A proline set in a surface helix, with a tyrosine and a leucine close by, marks this site on shikimate kinase from an unclassified Acidobacteriota bacterium. The binder is a 117-residue nanobody. All structures and binding effects described here are predicted by computation, not measured in a laboratory.

Target: MEQSRIYLIGFMGAGKTTVGRRLAKKLGWKFIDLDREIERREGRRIAKIFRDEGEPYFRSLEQRCLRDIASSPRSVIALGGGTFIDPTNREVAEKSGLTVWLKVSFRTVADRVKIDGTRPKFGNEDQAEHLYQSREPYYALARLHVSTDTNSPESVANEIIGVIRKS

Starting nanobody: EVQLVESGGGLVQPGGSLRLSCAASGGITSINGMGWFRQAPGKEREFVAAIILSGGSKAYADSVKGRFTISADNSKNTAYLQMNSLKPEDTAVYYCAKIFNYPNTDWGQGTLVTVSS

Numbering runs sequentially along each chain and follows no antibody scheme. At the start, binder residues F47, A50 and I99 pack on that proline, target P137, while framework residue D62 forms a salt bridge with target K103 and a hydrogen bond with H145. Every mutation is in the binder, and each trial is compared with the current lead, the best design so far.

Trial 1. In CDR2, I52 packs on target Y138, and in CDR3, P103 rests on target H130 and L131. How would you describe the impact of I52V with P103D?

Result: Positive, most likely, and both are carried forward. V52 packs on target L141, while D103 keeps L131 and adds a salt bridge to R135. That charge pair may help, but the two mutations are not tested apart.

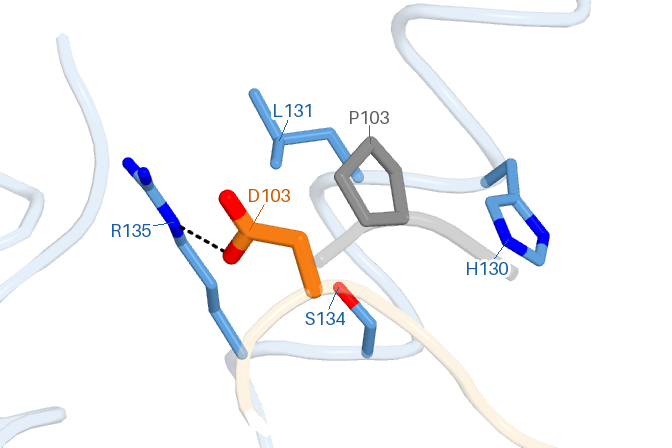
P103D near target H130, L131, S134 and R135, with the old side chain gray, the new one orange and target residues blue. Only one of the repeated predictions is pictured each time, with dashes for its possible hydrogen bonds; the text counts only contacts that most of the models share.

Trial 2. S57 in CDR2 only grazes target L141. In short, what is the expected effect of S57R?

Result: It is expected to enhance binding and joins the lead. Arginine packs on L141 and forms a salt bridge with target E94, which seems to outweigh the nearby positive charge of target R90.

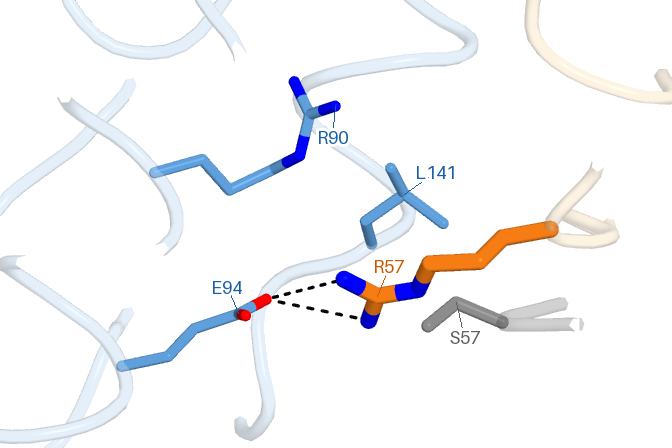
S57R with target R90, E94 and L141.

Trial 3. In CDR3, I99 now lies against target S134, and D103 only brushes H130, L131 and S134 in this lead's model. Would you keep or drop I99L with D103F?

Result: Drop it; predicted binding suffers greatly. No reliable pose emerges, so contacts cannot show which mutation is responsible.

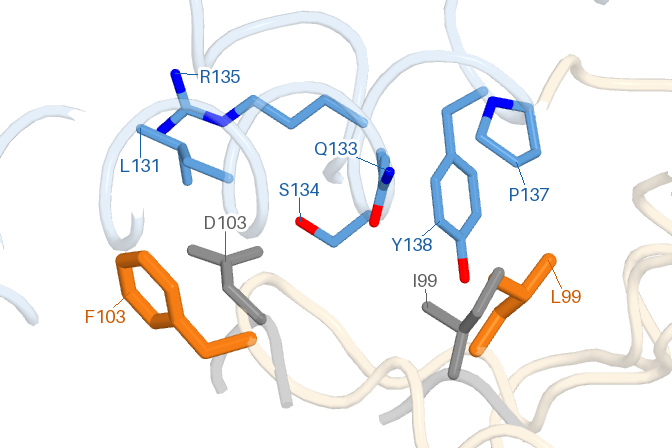
I99L and D103F with target L131, S134, R135 and P137.

Trial 4. V52 packs on target P137, Y138 and L141, while F100 in CDR3 has no consistent contact. What impact do V52E and F100K have together?

Result: Strongly negative, most likely. E52 forms a salt bridge with target R90 but gives up valine's packing. A charge pair may be poor payment for that nonpolar contact, although K100, which finds no steady partner, could also be costly.

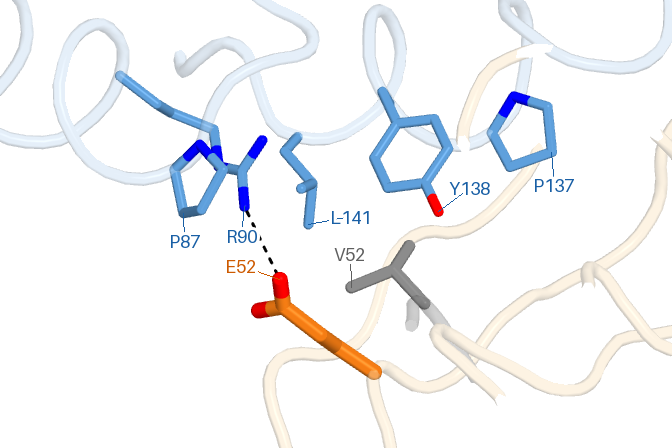
V52E with target R90, P137, Y138 and L141.

Trial 5. V52 covers the same patch, and R57 touches target L141 and pairs with E94. What do you expect from V52I with R57K?

Result: They are expected to diminish binding. I52 retains valine's contacts, whereas K57 keeps L141 but loses the salt bridge. Lysine's shorter reach may be the cause, though it is not isolated.

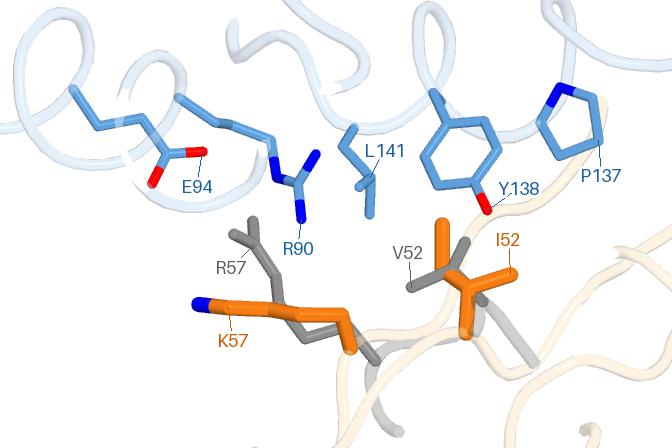
V52I and R57K with target E94, P137, Y138 and L141.

Trial 6. R57 bridges to target E94, and its CDR2 neighbor A59 sits on target P137. Is R57Y with A59D one to keep or to drop?

Result: Drop it; predicted binding is far weaker, and the model finds no dependable pose. Losing the salt bridge and placing a charge against a nonpolar surface are both plausible causes.

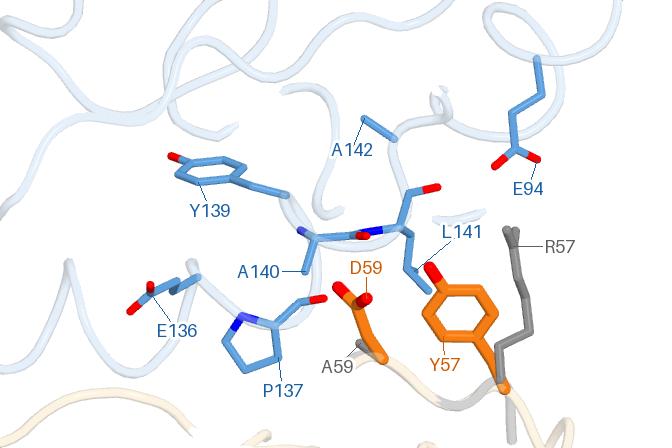
R57Y and A59D laid onto the earlier pose, near target E94, P137, A140 and L141.

Trial 7. I99 packs against target S134. How would you describe the impact of I99T?

Result: Very negative, most likely, with no trustworthy pose. Threonine branches like isoleucine but carries a hydroxyl, so the position may need a nonpolar side chain.

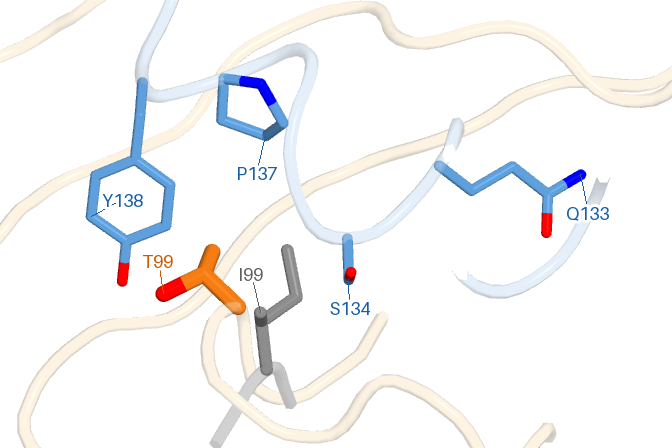
I99T laid onto the earlier pose, near target Q133, S134, P137 and Y138.

Trial 8. I99 contacts target S134, and D103 lightly touches H130, L131 and S134. Briefly, what should I99T with D103Y do?

Result: The pair is expected to diminish binding sharply, again without a reliable pose. I99T does this alone, so little is learned about the tyrosine.

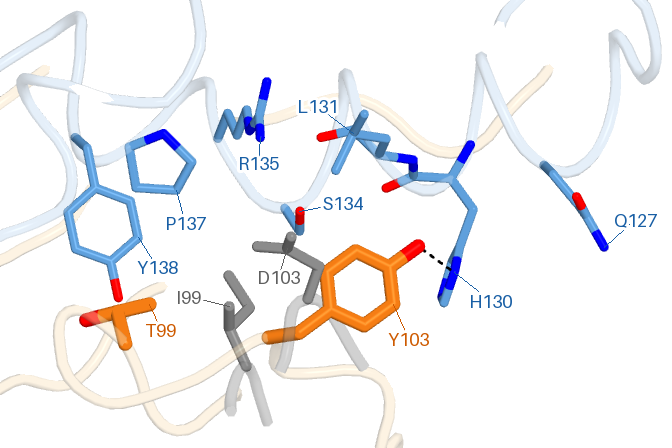
I99T and D103Y with target H130, L131, S134, R135 and P137.

Trial 9. N104 in CDR3 makes no lasting contact with the target. Would you keep or drop N104Y?

Result: Drop it; predicted binding falls steeply, and the nanobody cannot be placed with confidence. Contacts do not explain this; perhaps asparagine supports the loop's shape.

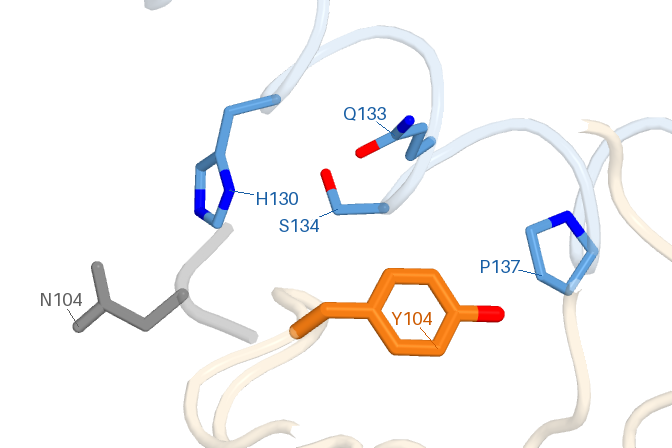
N104Y laid onto the earlier pose, near target H130, Q133, S134 and P137.

Trial 10. I99 rests on target S134. What is the impact of I99V?

Result: Positive, most likely, and it enters the lead. V99 packs on target P137, as does framework F37. Binder F47 gains target A140 and R57 hydrogen-bonds to the L141 backbone, although A50 and V52 lose some packing. One carbon fewer may let the helix settle closer. Since similarly sized threonine fares badly, staying nonpolar appears to matter too.

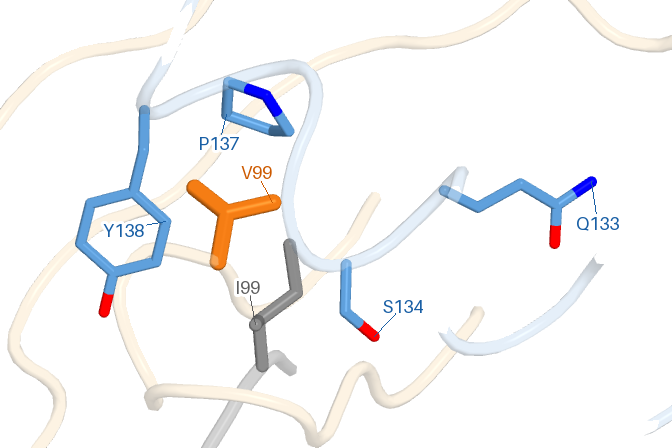
I99V with target Q133, S134, P137 and Y138.

Trial 11. In the current lead, F100 packs on target P137, Y138 and L141, and its backbone hydrogen-bonds to Y138. What effect do you expect from F100S?

Result: It is expected to diminish binding greatly. S100 holds no steady contact, and binder Y102 and T105 lose hydrogen bonds to target Y138 and S134. The ring probably helps seat the surrounding loop.

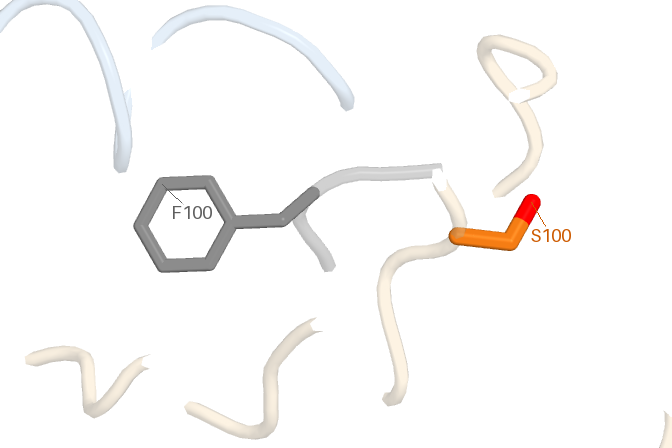
F100S, with the old binder laid onto the new pose and no target residue near enough to draw.

Trial 12. A59 now packs on target A140 and L141, and F100 on P137, Y138 and L141. Keep or drop A59L with F100W?

Result: Drop it; predicted binding is much weaker. The nanobody adopts a different pose, with L59 on target S134 and W100 against Q133 and E136, hydrogen-bonded to the Q133 backbone. Either larger side chain may crowd the original fit.

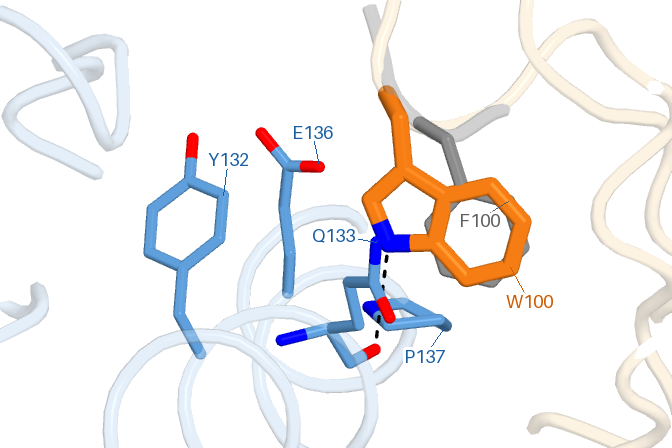
F100W with target Y132, Q133, E136 and P137, the old binder laid onto the new pose.

Trial 13. V99 and F100 both touch target P137, and F100 also reaches Y138 and L141. How would you describe the impact of V99F with F100L?

Result: Negative, most likely. F99 still meets P137, but L100 has no stable contact, and binder N101 and Y102 lose their backbone hydrogen bonds to Y138. A ring at 99 apparently cannot replace the one at 100, though neither mutation is isolated.

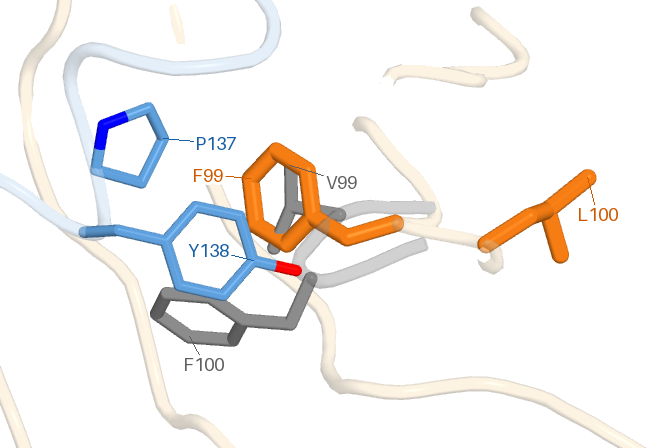
V99F and F100L with target P137 and Y138, the old binder laid onto the new pose.

Trial 14. F100 sits against target P137, Y138 and L141. What is the expected effect of F100W alone?

Result: Binding is expected to be far weaker. W100 makes no consistent contact, and binder F37 and V99 come off P137. The double ring may be too large for this spot.

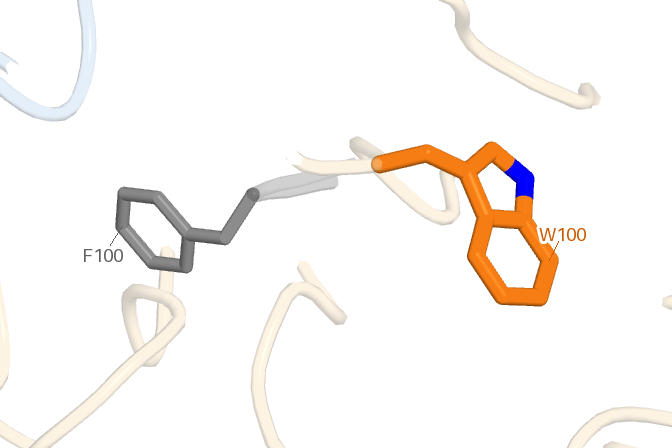
F100W, with the old binder laid onto the new pose and no target residue in drawing range.

Trial 15. With F100 on that same patch, would you keep or drop F100H?

Result: Drop it; predicted binding suffers. H100 finds no steady partner, and the salt bridge from binder E44 to target R107 is lost. Histidine is close in size but more polar, which probably suits the patch poorly.

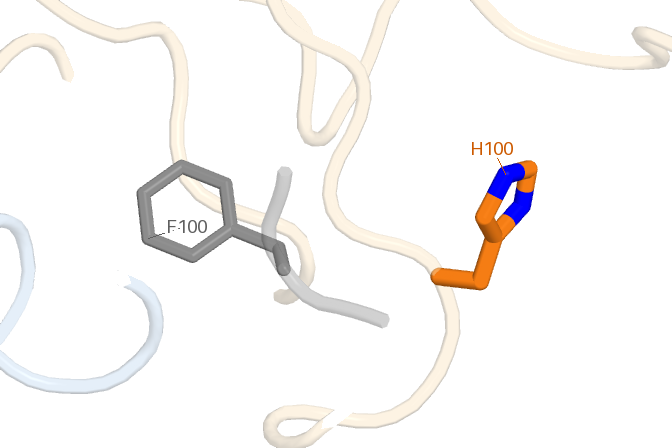
F100H, with the old binder laid onto the new pose and no target residue close enough to show.

Trial 16. D103 now forms salt bridges with target K121 and R135, packs on L131 and hydrogen-bonds to S134 through its backbone. What is the impact of D103Y?

Result: Strongly negative, most likely. Y103 only skims target H130, the pose shifts, and binder F37, F47 and R57 lose contacts. The negative charge seems to anchor this part of CDR3.

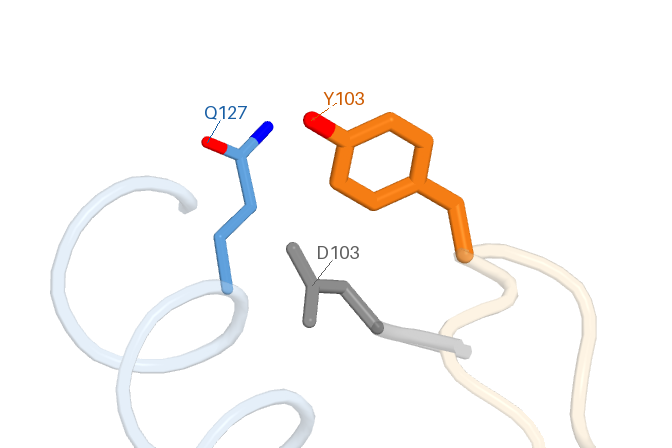
D103Y with target Q127, the old binder laid onto the new pose.

Trial 17. F100 covers target P137, Y138 and L141. What should F100K do?

Result: It is expected to diminish binding. K100 has no lasting contact, and binder F37 and F47 leave target P137 and A140, respectively. A flexible, charged chain probably cannot pack like the phenyl ring.

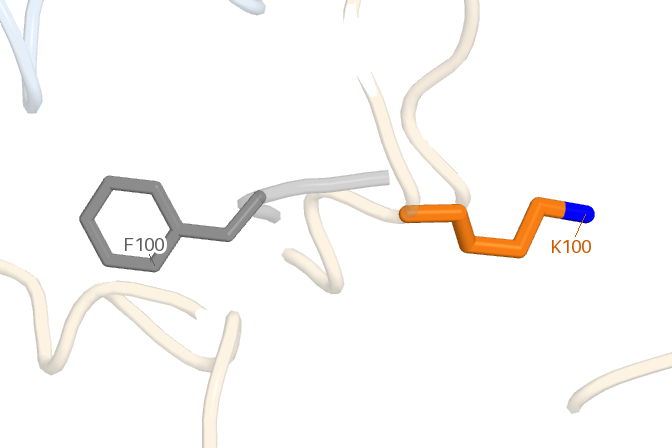
F100K, with the old binder laid onto the new pose and no target residue near enough to draw.

The best design overall comes from trial 10 and carries I52V, S57R, I99V and P103D. It is predicted to bind far better than the starting nanobody, with a confidently modelled interface.

Final nanobody: EVQLVESGGGLVQPGGSLRLSCAASGGITSINGMGWFRQAPGKEREFVAAIVLSGGRKAYADSVKGRFTISADNSKNTAYLQMNSLKPEDTAVYYCAKVFNYDNTDWGQGTLVTVSS

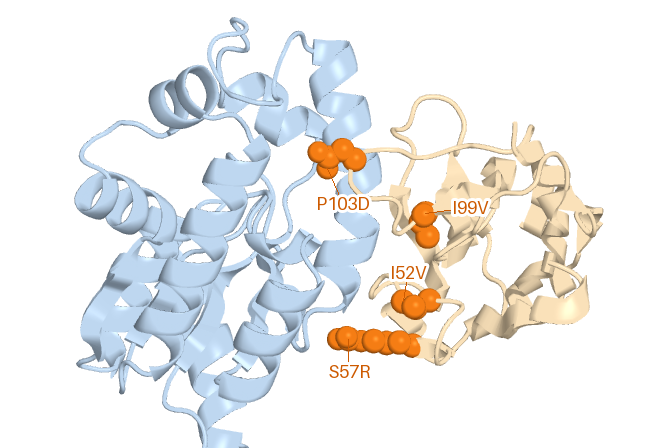
The final complex, with the target pale blue, the binder pale orange and side chains that differ from the start as orange spheres.

The predictions favor a snug nonpolar cover for target P137, Y138, A140 and L141, supplied by binder F37, F47, A59, V99 and F100. Valine does best at 99, and phenylalanine beats every replacement tried at 100. The backbone of binder residues 100 to 102 adds hydrogen bonds to Y138.

Around that core, the predictions favor matched charges: binder R57 for target E94 and binder D103 for target K121 and R135, alongside framework D62 for K103 and E44 for R107. They disfavor threonine at 99, smaller, bulkier or more polar side chains at 100, and tyrosine at 103 or 104. Acidic residues at 52 or 59, leucine at 59 and replacements for R57 also fare poorly, although these appear only in combination with other mutations.